Engineer: The target is a DUF5615 family PIN-like protein from Saprospirales, and the sequence may be one domain of it. The site is chemically mixed: aromatic and other nonpolar side chains lie close to acidic and basic ones. A binder has to cover the greasy part without stranding the charges. Our starting point is a nanobody.

Target sequence: MTTLHFLADESVDYRIVKHIRALGFGVYSVLEEHAGSTDDVVLALANKSNTILITEDKDFGELIFRLKKTGRGIILLRFSGLTIDIKRQLIDRCLASFGSDLDGKFVVISKDKMRIKAL
Starting nanobody, the first reference: EVQLVESGGGLVQPGGSLRLSCAASGFTDNFYTMAWFRQAPGKEREGVSGILPVYDKTYYADSVKGRFTISSDNAKNTVYLQMNSLRPEDTAVYYCARDKYYGGPSLDPSLFAYWGKGTLVTVSS

How does it meet that problem?

Analyst: In the model, CDR1 and CDR2 cover the nonpolar patch around the target's Tyr28, while Lys57 and Tyr59 in CDR2 engage the target's Glu33. CDR3 lies along the strand and loop near Val27 and Gly24. Numbering is sequential along each chain. Structures and rankings alike are computed, not measured, so any predicted effect on binding may be mistaken.

Engineer: Start with Y55H in CDR2 and G104I in CDR3. Tyr55 packs against the target's Tyr28, Leu45, Lys48 and Ser49, and hydrogen-bonds to Ser49 and the backbone of Leu45. Gly104 only grazes Arg21 and Glu32. What happens?

Analyst: The variant ranks far worse, so the reference stays. The model offers no pose reliable enough to show new contacts. Histidine is smaller and more polar than tyrosine, which may suit this patch poorly, but the isoleucine could be equally to blame.

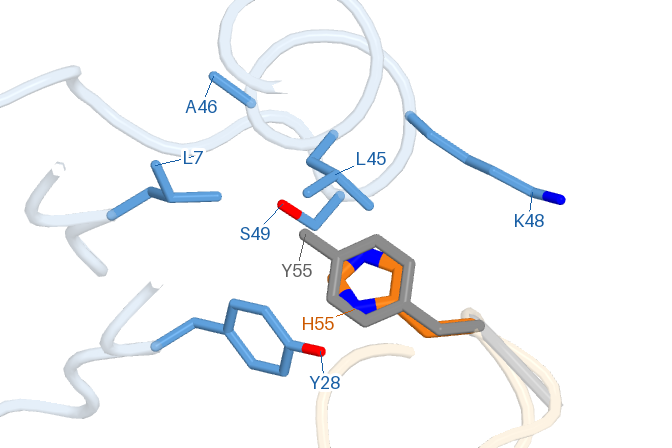
Y55H laid onto the earlier design's pose, near the target's Tyr28, Leu45, Lys48 and Ser49, with the old side chain gray, the new one orange and target residues blue. The close-ups each come from a single predicted structure, whose polar contacts are dashed; the text follows the consensus of the predictions, so the two can differ.

Engineer: Now Y55K with G104D, at the same two positions with the same starting contacts.

Analyst: This variant is predicted to bind much more weakly, and the reference is unchanged. Again, no trustworthy interface emerges. Lysine gives up the aromatic ring and brings a positive charge close to the target's Lys48, a plausible source of repulsion. The pair doesn't reveal how much G104D contributes.

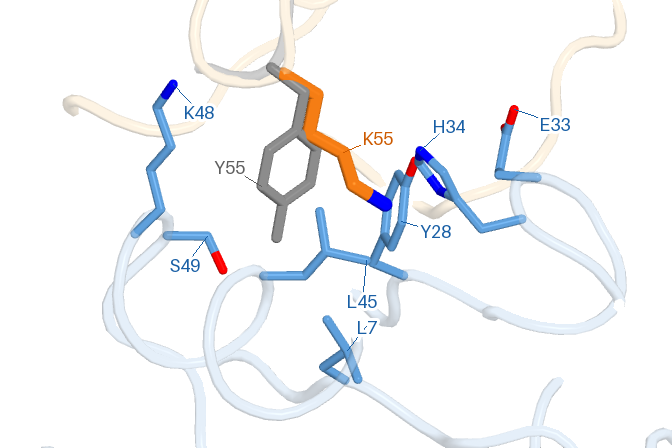
Y55K laid onto the earlier design's pose, with the target's Tyr28, Glu33, Leu45, Lys48 and Ser49 drawn.

Engineer: Next, N30I in CDR1 and Y102D in CDR3. Asn30 makes slight contact with the target's Ser49. Tyr102 packs on Val27 and Tyr28, hydrogen-bonds to Glu33, and pairs backbone to backbone with Val27.

Analyst: The modelled interaction gets much weaker, so neither substitution is kept. The new contacts can't be read with confidence. Aspartate would replace an aromatic side chain with a negative charge near the target's Glu33, and like charges repel. That is an inference, and N30I remains a possible contributor.

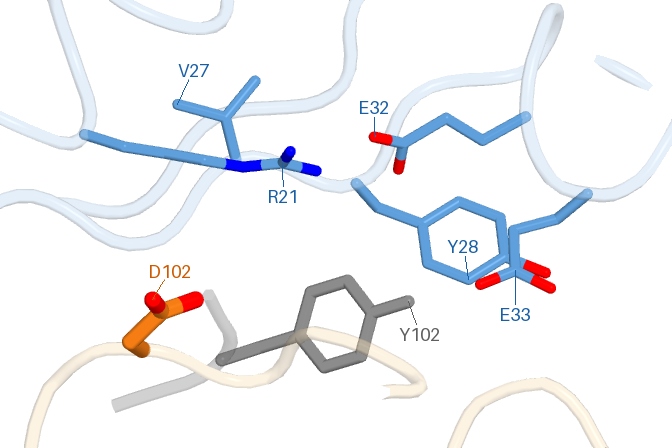
Y102D laid onto the earlier design's pose, with the target's Val27, Tyr28, Glu32 and Glu33 among the residues drawn.

Engineer: What about N30K with F31W, both in CDR1? Phe31 packs on the target's His5, Gly26, Tyr28, Ser49 and Thr51, and Asn30 still just brushes Ser49.

Analyst: It ranks far worse and the reference holds. No dependable placement is available for either new side chain. Tryptophan keeps the aromatic character but is larger than phenylalanine, so space may be limiting. The added lysine prevents a firm assignment.

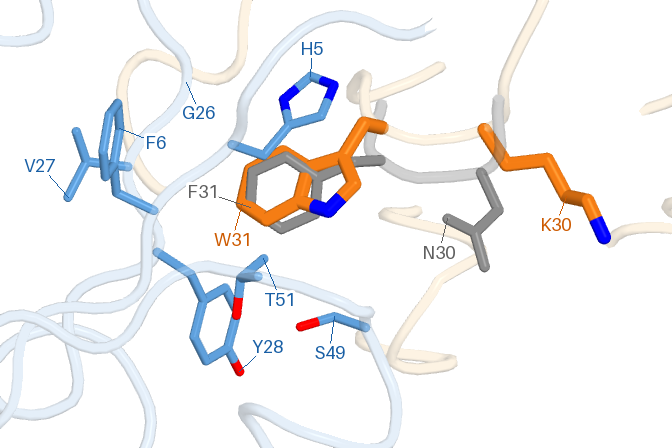
F31W and N30K, with the target's His5, Gly26, Tyr28, Ser49 and Thr51 among the residues drawn.

Engineer: Then F31M, together with G104S. Phe31 has the contacts just described, and Gly104 sits at the edge near Arg21 and Glu32.

Analyst: Predicted binding weakens greatly, and the reference is retained. The model doesn't settle on an interface. Methionine is nonpolar but not aromatic, so the missing ring may matter; G104S could also have a part in it.

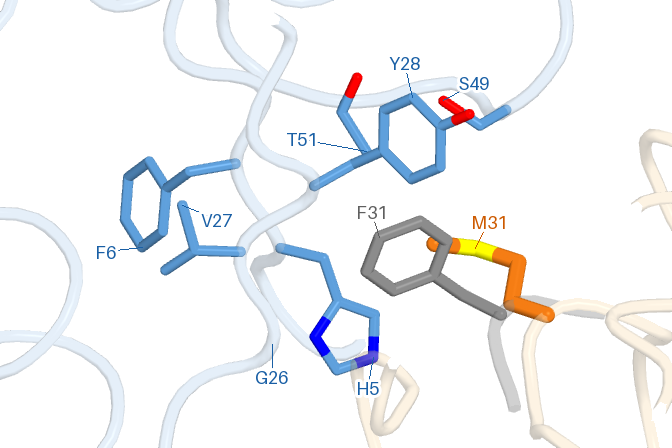
F31M laid onto the earlier design's pose, with the target's His5, Gly26, Tyr28, Ser49 and Thr51 among the residues drawn.

Engineer: Consider Y55W in CDR2 with Y101M in CDR3. Tyr55 has its packing and hydrogen bonds around Leu45 and Ser49. Tyr101 packs on the target's His5, Gly24, Phe25 and Gly26, and hydrogen-bonds to the backbone of Gly24.

Analyst: This one also ranks far worse, leaving the reference in place. Its contacts are too uncertain to describe. Methionine can't supply tyrosine's ring or hydroxyl, while tryptophan adds bulk. Either change could be responsible.

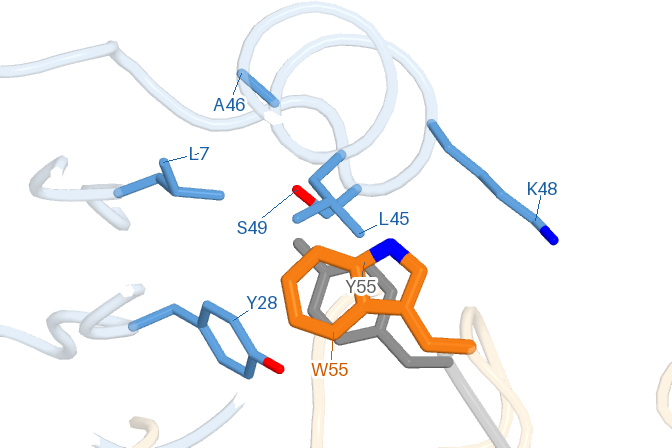
Y55W, with the target's Tyr28, Leu45, Lys48 and Ser49 among the residues drawn.

Engineer: Y55F, then, combined with P105R in CDR3. Phenylalanine removes only the hydroxyl from Tyr55. Pro105 packs on the target's Glu32.

Analyst: The variant ranks worse, a plain drop rather than a large one, and isn't adopted. There is no confident view of the new contacts. Losing tyrosine's hydrogen bonds is one possible cost, but the result can't be pinned on either substitution.

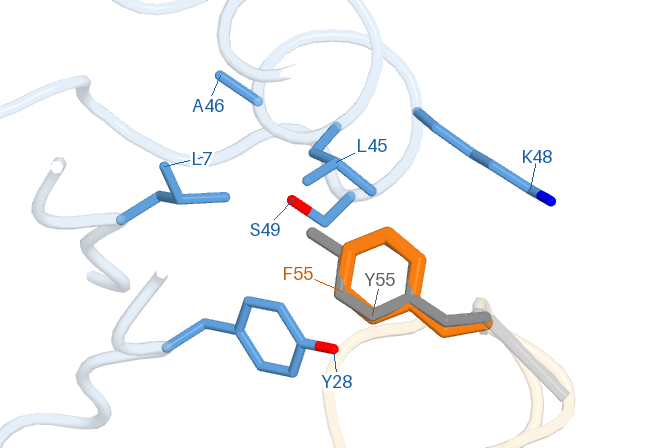
Y55F, with the target's Tyr28, Leu45, Lys48 and Ser49 among the residues drawn.

Engineer: Now L52I in CDR2 with Y102N in CDR3. Leu52 packs on the target's Tyr28. Tyr102 has its packing on Val27 and Tyr28, its bond to Glu33 and its backbone pairing.

Analyst: Predicted to bind more weakly, it leaves the reference as it was. The interface isn't resolved well enough to compare. Asparagine is polar and lacks the aromatic surface of tyrosine, a likely handicap here, though L52I can't be cleared.

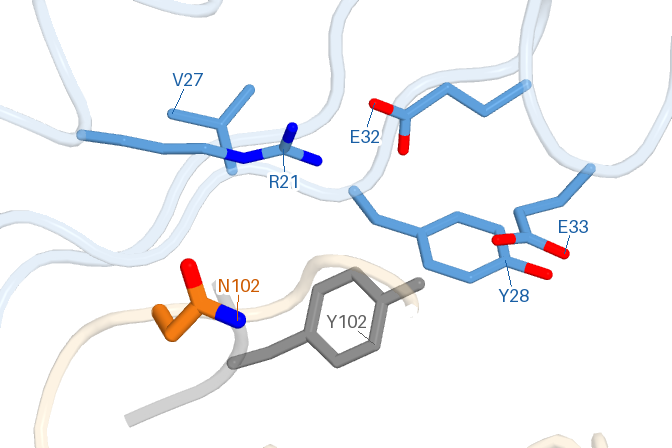
Y102N, with the target's Arg21, Val27, Tyr28, Glu32 and Glu33 drawn.

Engineer: Two arginines in CDR3: G103R and P105R. Gly103 barely reaches the target's Arg21, and Pro105 packs on Glu32.

Analyst: The modelled interaction gets stronger, and this variant becomes the reference. Arg105 forms a salt bridge with the target's Glu33, and Arg103 packs on Arg21. Elsewhere, Asn30 gains a hydrogen bond to the backbone of Lys48, while Tyr59 loses its contacts with Glu33 and Tyr102 its packing on Val27. Opposite charges make the Arg105 contact the likelier source of the gain, but the two arginines arrive together.

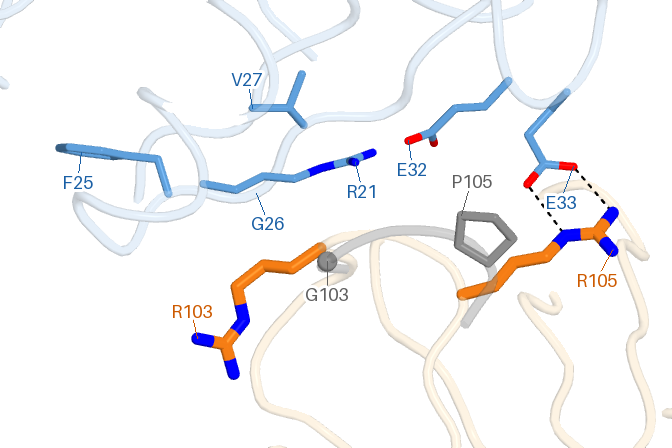
P105R and G103R, with the target's Arg21, Val27, Glu32 and Glu33 among the residues drawn.

Engineer: On that new reference, try L52R alone. Leu52 packs on the target's Tyr28.

Analyst: It ranks far worse, so leucine stays. No credible pose shows where the arginine goes. With a single substitution, the loss belongs to this position. A charged side chain is probably a poor replacement for a nonpolar one against this patch.

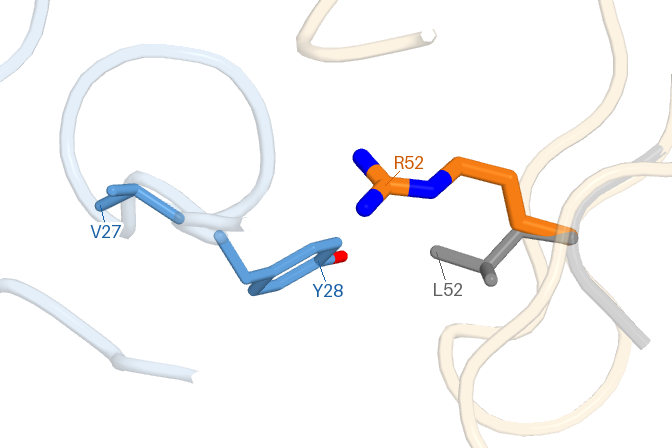
L52R laid onto the earlier design's pose, with the target's Val27 and Tyr28 drawn.

Engineer: And L52P, which keeps the position nonpolar?

Analyst: Predicted binding is again much weaker, and the reference doesn't change. The model can't place the interface reliably. Proline is smaller and more rigid than leucine, so it may both fill the spot poorly and disturb the loop.

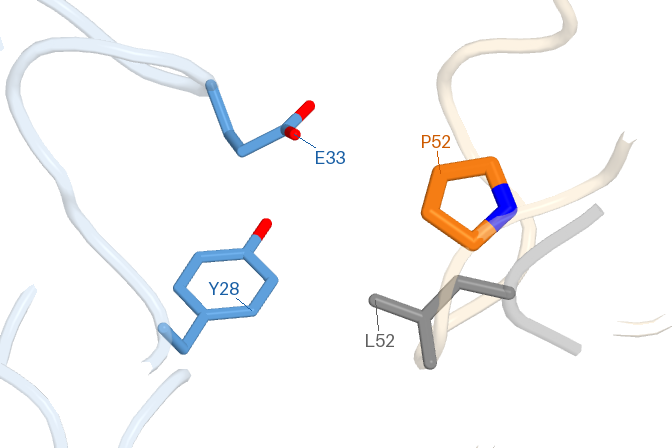
L52P, with the target's Tyr28 and Glu33 drawn.

Engineer: Next is K57Y in CDR2. Lys57 makes a salt bridge with the target's Glu33, packs on it, and hydrogen-bonds to its backbone.

Analyst: The variant is predicted to bind much more weakly and is set aside. Its contacts remain unclear. Tyrosine has no positive charge with which to answer Glu33, which could explain the loss even with Arg105 nearby.

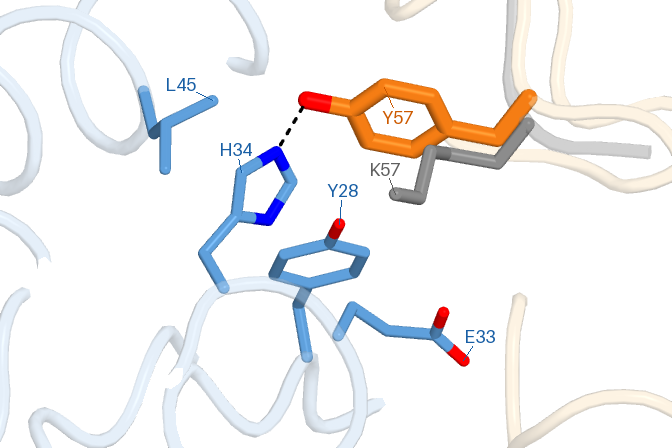
K57Y, with the target's Tyr28, Glu33, His34 and Leu45 drawn.

Engineer: Does L52W, a larger nonpolar side chain over the target's Tyr28, fare differently?

Analyst: No, it ranks far worse too, and Leu52 remains in the reference. No firm contacts can be reported. Since tryptophan is nonpolar, its bulk is the simplest suspect.

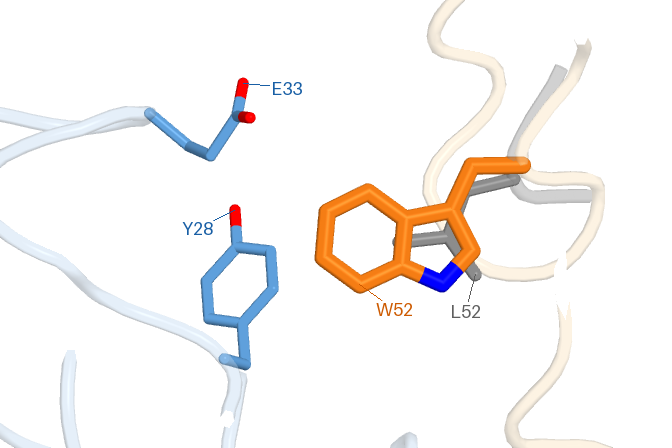
L52W, with the target's Tyr28 and Glu33 drawn.

Engineer: Y55W alone, then. Tyr55 still packs on Tyr28, Leu45, Lys48 and Ser49, with hydrogen bonds to Ser49 and the backbone of Leu45.

Analyst: The modelled interaction weakens greatly, and the reference stands. The pose is too doubtful to interpret. Here tryptophan is isolated as harmful in the prediction, probably because it is too large for the space tyrosine occupies.

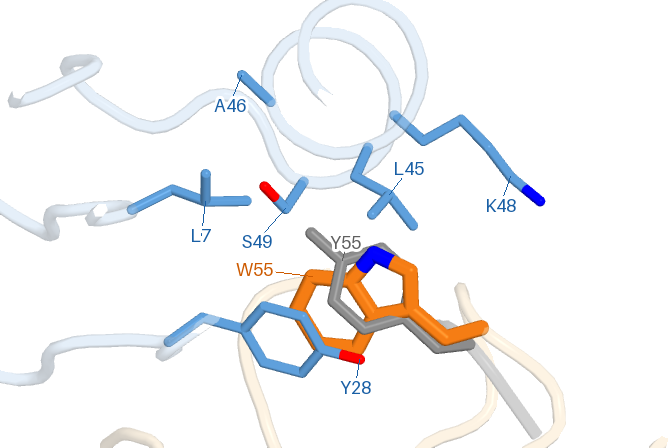
Y55W, with the target's Tyr28, Leu45, Lys48 and Ser49 among the residues drawn.

Engineer: Y32A in CDR1 with Y55F in CDR2. Tyr32 has no steady contact with the target, while Tyr55 has the contacts just listed.

Analyst: This variant ranks better and becomes the reference. Phe55 keeps all of the packing but loses the hydrogen bonds; Ala32 still touches nothing steadily. Asp29 gains a hydrogen bond to the target's His5. Tyr101 now packs on Arg21 and hydrogen-bonds to its backbone instead of Gly24's, and Asn30 loses its bond to Lys48. A nonpolar ring seems sufficient at 55, though the gain can't be divided between the two substitutions.

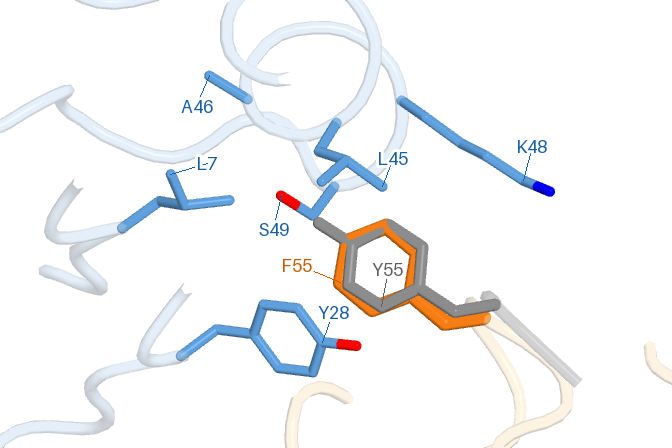
Y55F, with the target's Tyr28, Leu45, Lys48 and Ser49 among the residues drawn.

Engineer: From there, Y101L and R103Y in CDR3. Tyr101 packs on the target's Arg21, Gly24, Phe25 and Gly26, and hydrogen-bonds to the backbone of Arg21. Arg103 packs on Arg21, and its own backbone hydrogen-bonds to that residue.

Analyst: It ranks far worse, and both original residues stay. The new arrangement can't be trusted. Leucine lacks tyrosine's ring and hydroxyl, a reasonable explanation, but R103Y changes the neighboring contact as well.

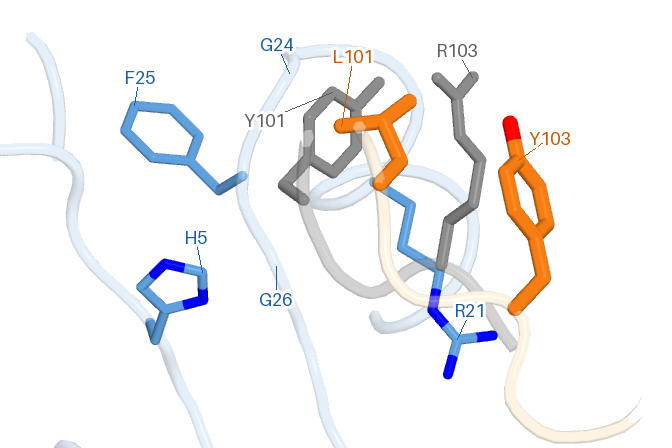
Y101L and R103Y, with the target's His5, Arg21, Gly24, Phe25 and Gly26 drawn.

Engineer: T33I in CDR1? Thr33 has no steady contact with the target.

Analyst: It is predicted to bind more tightly and becomes the reference. Ile33 doesn't touch the target steadily either, so the contacts don't explain the gain. Better support within the nanobody is possible, but unproven.

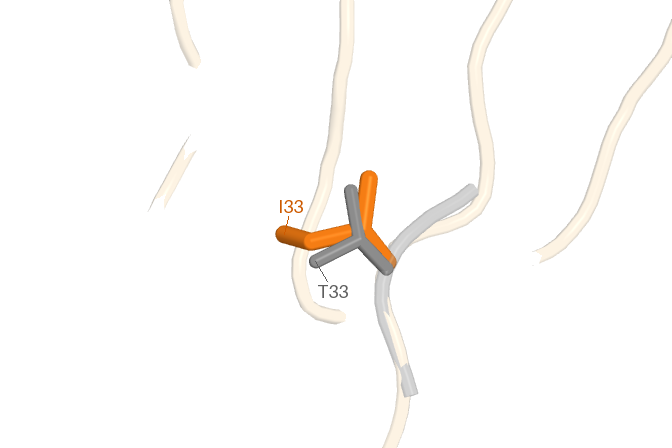
T33I, with no target residue close enough to be drawn.

Engineer: Finally, F31I in CDR1 with F55W in CDR2. Phe31 packs on the target's His5, Gly26, Val27, Tyr28, Ser49 and Thr51; Phe55 packs on Tyr28, Leu45, Lys48 and Ser49.

Analyst: The variant ranks far worse, and the reference is kept. No reliable interface forms in the model. Isoleucine loses the aromatic ring at 31, and tryptophan adds bulk at 55, so both may contribute.

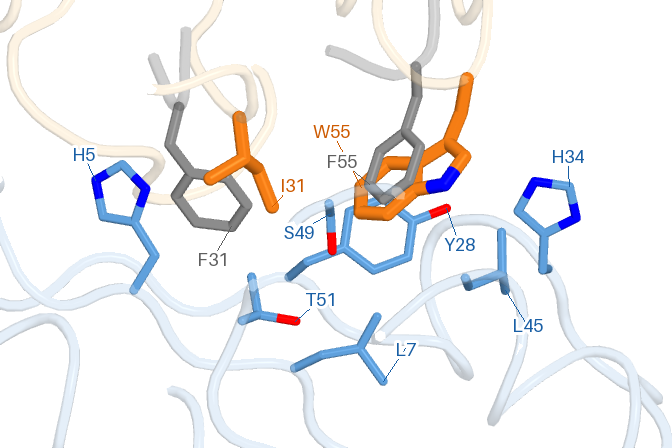
F31I and F55W, with the target's His5, Tyr28, Leu45, Ser49 and Thr51 among the residues drawn.

Engineer: Which design is best overall?

Analyst: The one carrying G103R, P105R, Y32A, Y55F and T33I. It ranks far better than the starting nanobody, and its modelled interface is confident.

Final design: EVQLVESGGGLVQPGGSLRLSCAASGFTDNFAIMAWFRQAPGKEREGVSGILPVFDKTYYADSVKGRFTISSDNAKNTVYLQMNSLRPEDTAVYYCARDKYYRGRSLDPSLFAYWGKGTLVTVSS

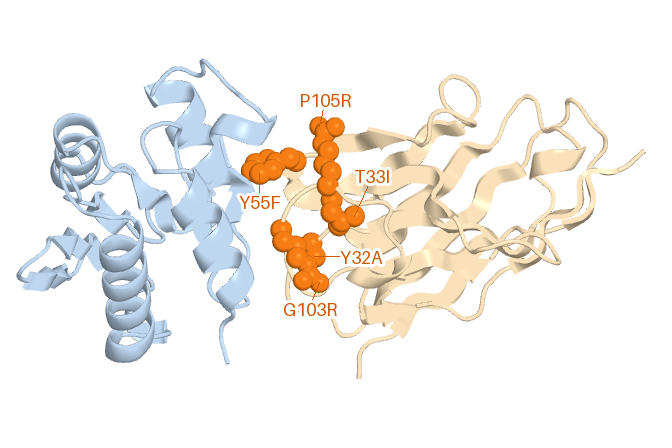
The whole final complex, with the target pale blue, the binder pale orange, and the side chains that differ from the start shown as orange spheres.

Engineer: So what does this target want from a binder?

Analyst: The predictions favor a phenylalanine at 31 and a phenyl-sized aromatic at 55, covering the nonpolar patch around the target's Tyr28. Tryptophan at 55 is disfavored even alone; the alternatives at 31 were tested only in pairs. Leucine suits 52: arginine, proline and tryptophan each fail there singly.

In CDR3, tyrosines at 101 and 102 look worth keeping, though their replacements always came with another change. Near the target's Glu33, positive charge is favored. Arg105 supplies it in the final model, but P105R ranked worse when paired with Y55F, so its value may depend on its partners. Replacing Lys57 with tyrosine was costly, yet Lys57 isn't among the final model's listed contacts, so its role is less certain.

Avoid oversized or polar side chains against the nonpolar patch, and negative charge beside Glu33. Gly104 is unresolved, since every change there came with another. And T33I is a reminder that a position without target contact can still matter to the prediction.